A tyrosine near the C-terminus of the photosystem II reaction center protein Psb28, from Prochlorococcus marinus, marked the site studied here. It lay between a glycine and a serine in a short strand, and the first strand of a 69-residue minibinder paired with both this segment and a second target strand. All structures and binding effects described here were computed, and none was measured.

Target sequence: MSSSKINPAIQFYEGVDETAIPEIRLTRSKDGKTGQAIFVFQKPDALSEATTGDITGMTLIDDEGALKTREVKARFLNGEPSAIEATYTWKTESDFERFMRFAERYAKKNGLGYSSK

Starting binder: EMTLRRYSDEELREARRRVRAIAPNARPRFEARPTGAYIEALDASGRVLFLYNVDTGRVYPGADARLNQ

Modelled complex:
Amino acid sequence: MSSSKINPAIQFYEGVDETAIPEIRLTRSKDGKTGQAIFVFQKPDALSEATTGDITGMTLIDDEGALKTREVKARFLNGEPSAIEATYTWKTESDFERFMRFAERYAKKNGLGYSSK
Amino acid sequence: EMTLRRYSDEELREARRRVRAIAPNARPRFEARPTGAYIEALDASGRVLFLYNVDTGRVYPGADARLNQ
């Protein structure tokens, strides 16, 4: 039985879980207290022509609550939006640890693995 | 520094083939750990016989504590 009551999810629109699985690049400062995670979603649902709103942020959701960022931008290929890049930044060790709990839950649910390549 | 990603069906199929070549009767199971992406080789009782690193191809004993960090 899962110990989580809420499946970890990522949303670009309130209440709409994104089904595309991102690549997440993690970088940390030398002291380990600050850093960022760069999420790249190839052809995500949020860019489908069926959506009617602008994307102004990304929300990371798990059973501890939500983490939010407004650093979200589209990538374009041949003049058409093809990917979303979102950056989540932490400034304290506690914020890093909270982010990593989300990341582990999300990775376990979606079968992601860590690569150093 | 490091990348968390979904492995392709082709990568996982190749890794599972490599595991079955080592232990033909083992059940392969994908396992994400902080140290890497692995295929576990499970025996009939569910015990992990070894881990196969999908990226490097290295094999570790199932009781290897270094992989549980």

Each mutant was compared with its parent, the best design up to that point. The first, Met2Glu, altered a residue in the binder's first strand that shared a backbone hydrogen bond with target Leu26 and lay against Leu26 and Tyr114. Computed binding was essentially unchanged, and the parent was kept. Glutamate gave up the packing but retained the hydrogen bond, suggesting that the backbone mattered more here than the side chain.

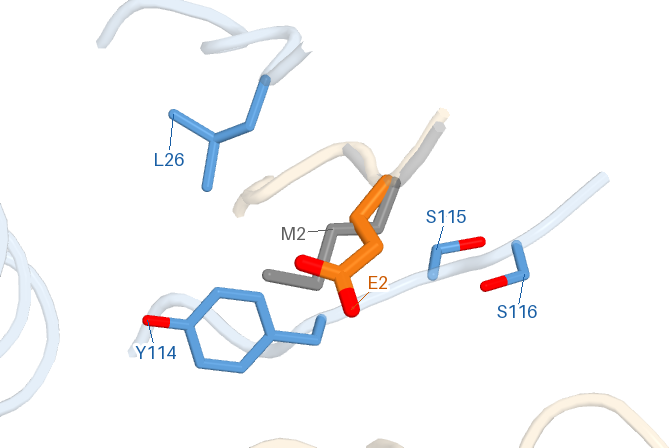
Met2Glu beside target Leu26, Tyr114, Ser115 and Ser116, with the old side chain in gray, the new one in orange and target residues in blue. The close-ups each come from a single predicted structure, whose polar contacts are dashed; only those that persist from model to model count as bonds in the text.

Ala37Ser added a hydroxyl to a third-strand residue that rested on target Gly113. Computed binding went up sharply, and this mutant became the parent. Ser37 hydrogen-bonded to the backbone of target Tyr114 through both its main chain and its side chain, and binder Tyr7 gained a bond to that backbone too. The small hydroxyl probably satisfied a polar group on the strand edge, which a methyl group cannot do.

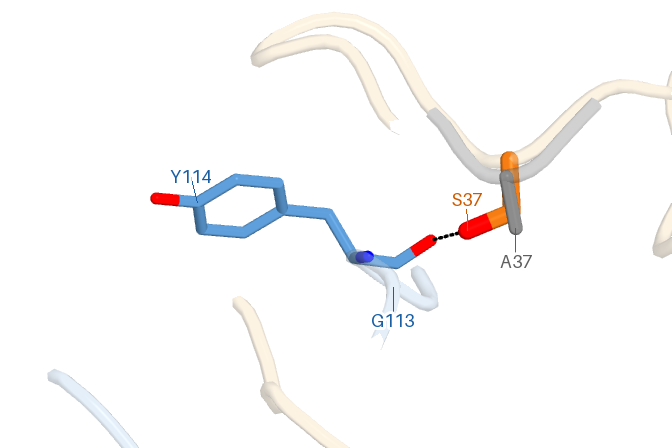
Ala37Ser with target Gly113 and Tyr114.

Glu10Ala+Ala32Pro combined a helix position lacking any consistent target contact with a second-strand position that grazed target Leu112 and Gly113. Computed binding held level, and neither substitution was retained. Ala10 likewise made no lasting contact, and Pro32 remained as peripheral as the alanine.

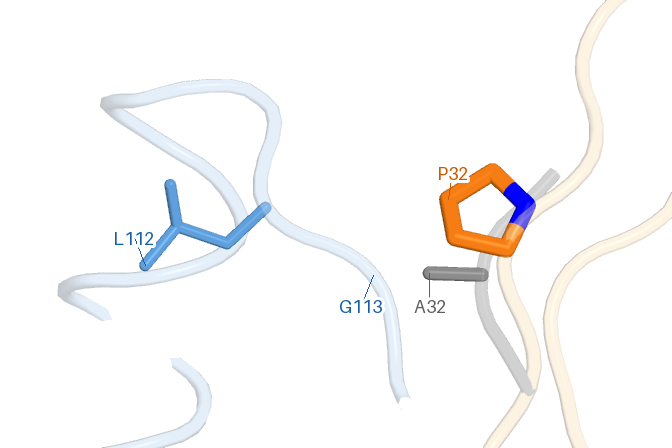
Ala32Pro with target Leu112 and Gly113.

In Leu4Phe+Arg33Asn, the first-strand leucine had paired with the backbone of target Ile24 and contacted Ala107, Leu112, Gly113 and Tyr114, while the second-strand arginine had only brushed Tyr114. Computed binding went down. Phe4 reached more of the hydrophobic surface, adding target Ile24, Leu26 and Ala103, and Asn33 stayed marginal. The ring may have been too bulky to sit comfortably, although this mutant alone could not separate the two substitutions.

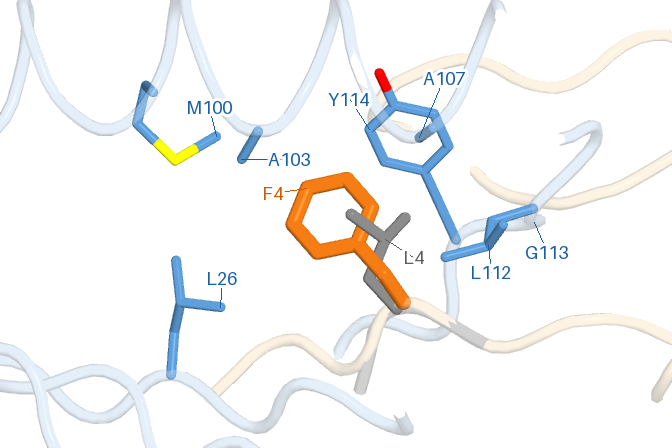
Leu4Phe among target residues including Leu26, Ala103, Ala107, Leu112 and Tyr114.

Arg33Trp replaced the same arginine, at the fringe of target Tyr114, with a large aromatic residue. The result was a fall in computed binding. Tryptophan engaged the tyrosine no more closely, so its bulk apparently bought nothing, but the contacts did not explain the loss.

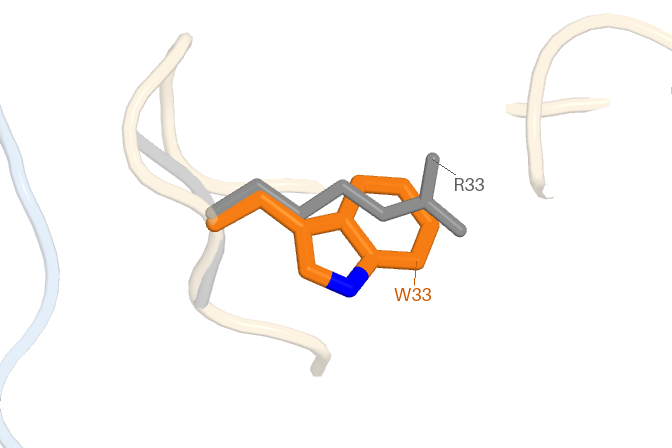
Arg33Trp, with no target residue near enough to be drawn.

Ala32Pro was next made alone, at the alanine that skimmed target Leu112 and Gly113. Computed binding showed no appreciable change, and the alanine stayed. Proline made the same faint contacts, consistent with a position that contributed little in this parent.

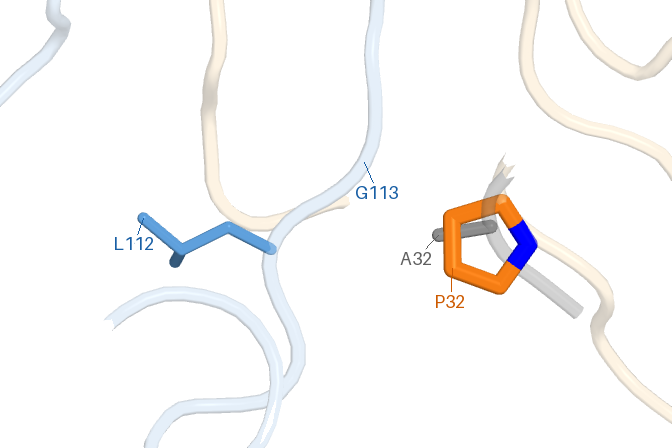
Ala32Pro beside target Leu112 and Gly113.

Arg6Met changed a loop residue that lay against target Ile21 and hydrogen-bonded to the backbone of Asn110. Computed binding remained about the same, and the arginine was kept. Methionine lost the hydrogen bond but touched Leu112 as well as Ile21, so nonpolar contact may have compensated for polar contact.

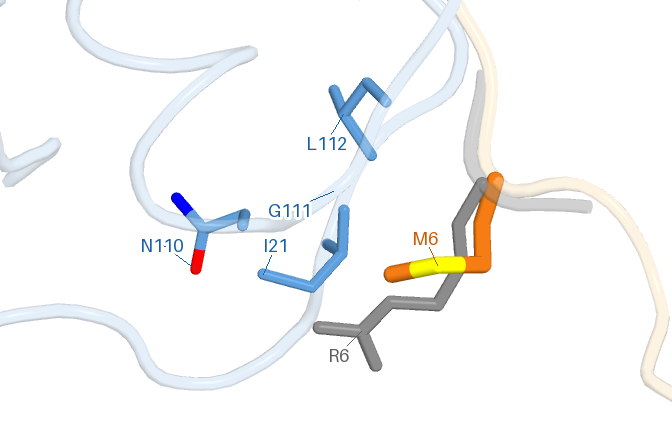
Arg6Met with target Ile21, Asn110, Gly111 and Leu112.

Arg5Gln+Asp55Gln neutralized two binder residues. Arg5, in the first strand, had contacted target Glu23 and Ser115 and paired with the Gly113 backbone, while Asp55, in a loop, had hydrogen-bonded to Ser115 and Lys117. Computed binding dropped steeply. The binder could no longer be placed reliably on the target, leaving no new contacts to interpret. Loss of charge complementarity with Glu23 and Lys117 was a plausible cause, but neither substitution could be singled out.

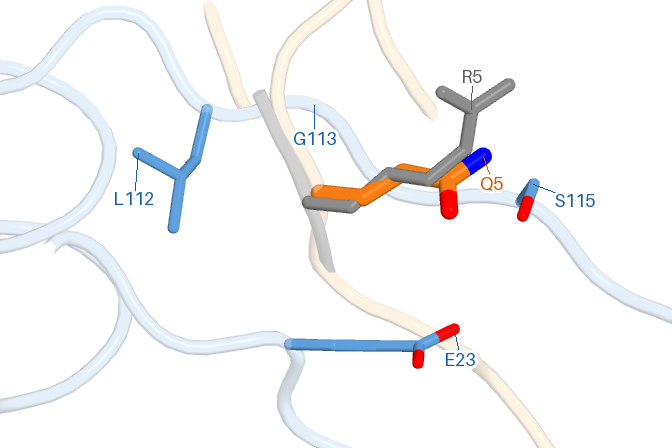
Arg5Gln with target Glu23, Leu112, Gly113 and Ser115.

Tyr7Leu replaced the loop tyrosine that covered target Gly113 and hydrogen-bonded to the Tyr114 backbone. Computed binding went far down, again without a dependable model of the complex. Glycine leaves the backbone open to a flat ring, and leucine probably failed because it offered neither that flat face nor a hydroxyl.

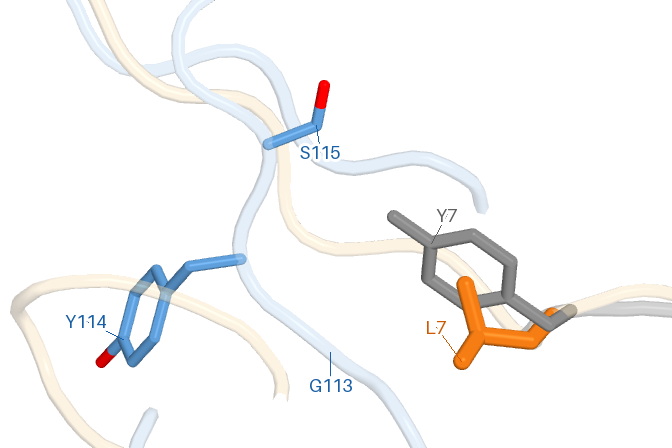
Tyr7Leu with target Gly113, Tyr114 and Ser115.

Met2Asn+Arg5His altered two first-strand residues, the methionine then lying along target Tyr114, Ser115 and Ser116, and the arginine against Glu23 and Ser115. A large decrease in computed binding followed. Both new residues kept their backbone pairing, and His5 retained the arginine's neighbors, but Asn2 packed only against Tyr114. Elsewhere, binder Tyr7 and Asp55 lost their hydrogen bonds to target Tyr114 and Ser115. Both mutants lacking Arg5 had thus fared badly, which implicated the arginine without isolating it.

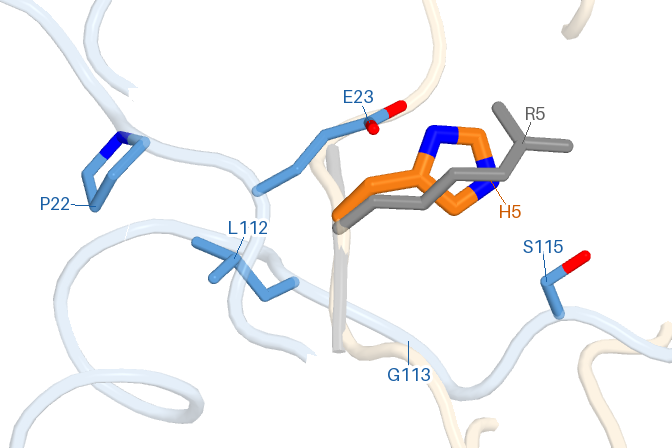
Arg5His with target Pro22, Glu23, Leu112, Gly113 and Ser115.

Ser37Phe put an aromatic ring in place of the serine bonded to the backbone of target Tyr114. Computed binding declined. Phe37 kept the main-chain bond and rested on Gly113, but the hydroxyl bond disappeared, as did the bond from binder Tyr7. Together with the alanine result, this suggested that the position called for a small polar side chain.

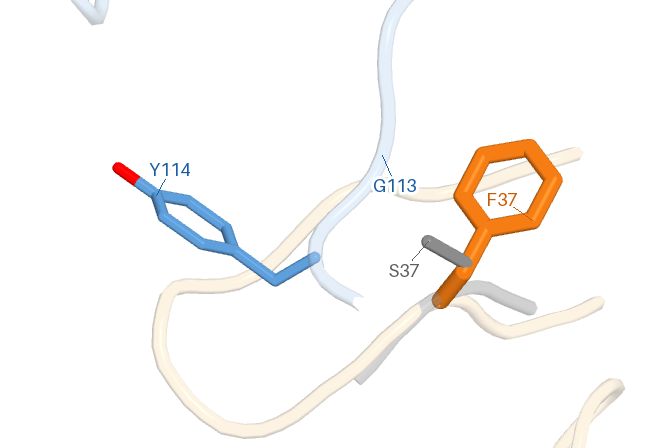
Ser37Phe with target Gly113 and Tyr114.

Arg33Asn, on its own, shortened the second-strand residue that brushed target Tyr114. Computed binding went up, and the substitution joined Ser37 in the parent. Asn33 itself still made little contact, but binder Ala32 and Pro34 now met Tyr114, and Phe30 met Leu112. A residue smaller than arginine or tryptophan may have let this strand settle against the target. The result also pointed to Phe4 as the liability in Leu4Phe+Arg33Asn.

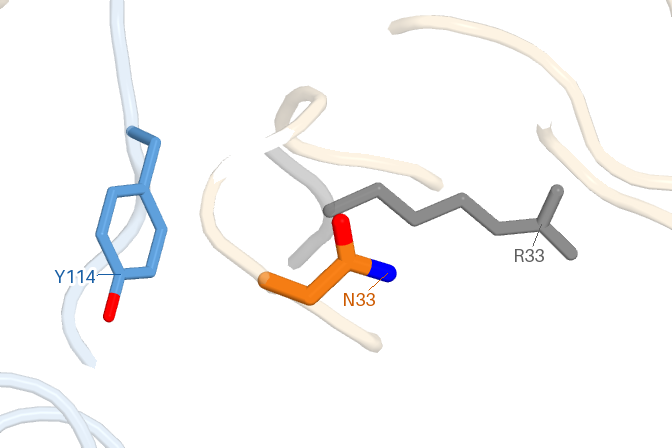
Arg33Asn with target Tyr114.

Tyr7Ile+Asp55Leu made two loop residues aliphatic. The tyrosine had covered target Gly113 and bonded to the Tyr114 backbone, and the aspartate had bonded to Ser115 and touched Lys117. Computed binding was lower than in the parent. Ile7 still contacted Gly113 and Leu55 skimmed Tyr114 and Ser115, but both hydrogen bonds were gone. Their loss was the likely cause, though the share of each was unknown.

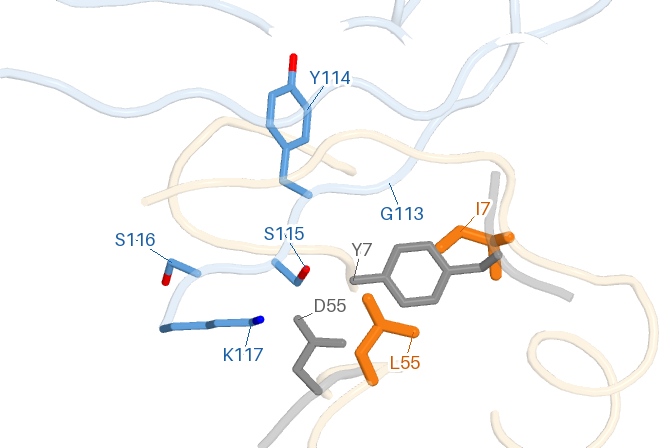
Tyr7Ile+Asp55Leu along target Gly113 to Lys117.

Pro61Ser lay in the fifth strand, where the proline had no persistent contact with the target. Computed binding scarcely moved, and the parent stood. Serine was equally uninvolved in the interface.

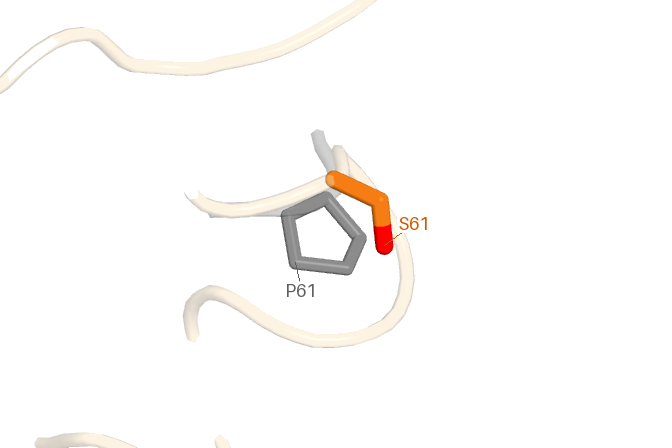
Pro61Ser, with the old binder superimposed on the new pose and no target residue close enough to be drawn.

Asn33Arg+Pro61Ser paired that substitution with a return to arginine where asparagine grazed target Tyr114. Computed binding probably went down, although the difference was uncertain. Arg33 remained peripheral and Ser61 uninvolved, while binder Phe30 lost its contacts with target Leu112 and Gly113. Since Pro61Ser alone had been neutral, the arginine was the likelier source of any decline.

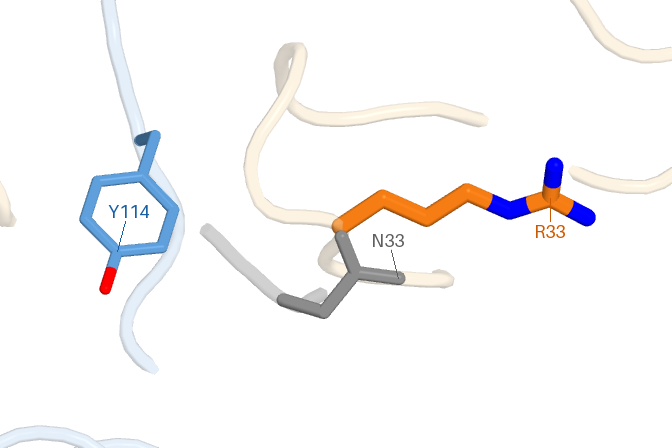
Asn33Arg with target Tyr114.

Ala32Pro was then made in the Asn33 parent, where the alanine sat against target Tyr114. This time computed binding went down. Pro32 only skirted Leu112 and Gly113, binder Phe30 lost its packing on those residues, and Pro34 came away from Tyr114. Proline restricts the backbone and lacks an amide hydrogen, which may have become costly only once this strand lay close to the target.

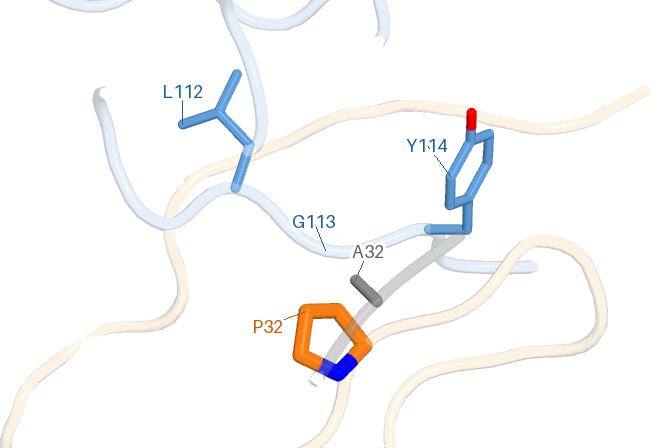
Ala32Pro with target Leu112, Gly113 and Tyr114.

In Leu4Ile+Pro34His, the leucine had paired with the backbone of target Ile24 and touched Ala103 and Tyr114, and the loop proline had rested on Glu104 and Tyr114. Computed binding rose, and both substitutions were kept. Ile4 preserved the backbone bond and packed against Ile24, Leu112 and Tyr114, whereas His34 made only light contact with the proline's former neighbors. A β-branched residue suits a strand and may have fitted this hydrophobic patch better, but neither substitution was tested alone.

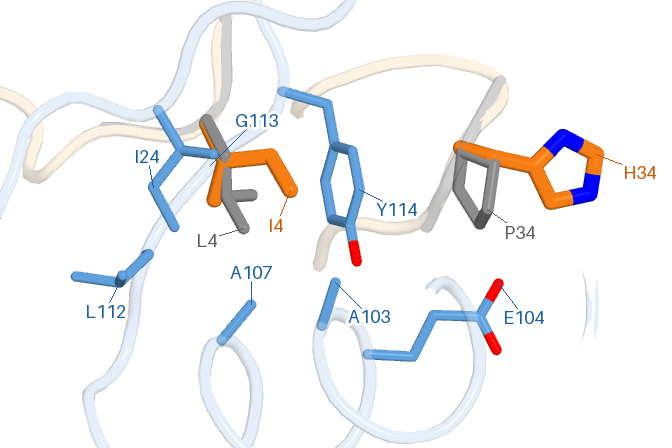
Leu4Ile+Pro34His among target residues including Ile24, Ala103, Glu104, Leu112 and Tyr114.

The best design overall was therefore Leu4Ile+Arg33Asn+Pro34His+Ala37Ser. Its computed binding was far above that of the starting binder, and its interface was predicted with confidence.

Final binder: EMTIRRYSDEELREARRRVRAIAPNARPRFEANHTGSYIEALDASGRVLFLYNVDTGRVYPGADARLNQ

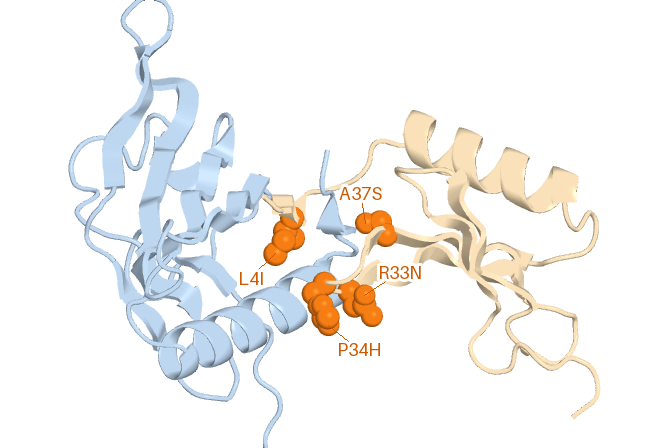
The whole final complex, with the target in pale blue, the binder in pale orange and side chains that differ from the start as orange spheres.

Taken together, the predictions favored a binder that satisfied the target's exposed backbone. Binder residues 2 to 5 carried the strand pairing with target Leu26, Ser115, Ile24 and Gly113. Position 2 tolerated glutamate, while position 4 preferred a medium-sized aliphatic side chain to phenylalanine. Around target Gly113 and Tyr114, the favored binder residues were tyrosine at position 7 and serine at 37, each offering a hydroxyl to the Tyr114 backbone. Arg5 and Asp55 appeared worth preserving, near target Glu23 and Ser115 respectively, although that evidence came only from double mutants. In the second strand, asparagine at 33 was favored, with Phe30 and Ala32 packed along target Leu112 to Tyr114. The predictions argued against large aromatic residues at 4, 33 and 37, against proline at 32 once that strand was engaged, and against exchanging the hydrogen-bonding side chains along the target's C-terminal strand for purely hydrophobic ones.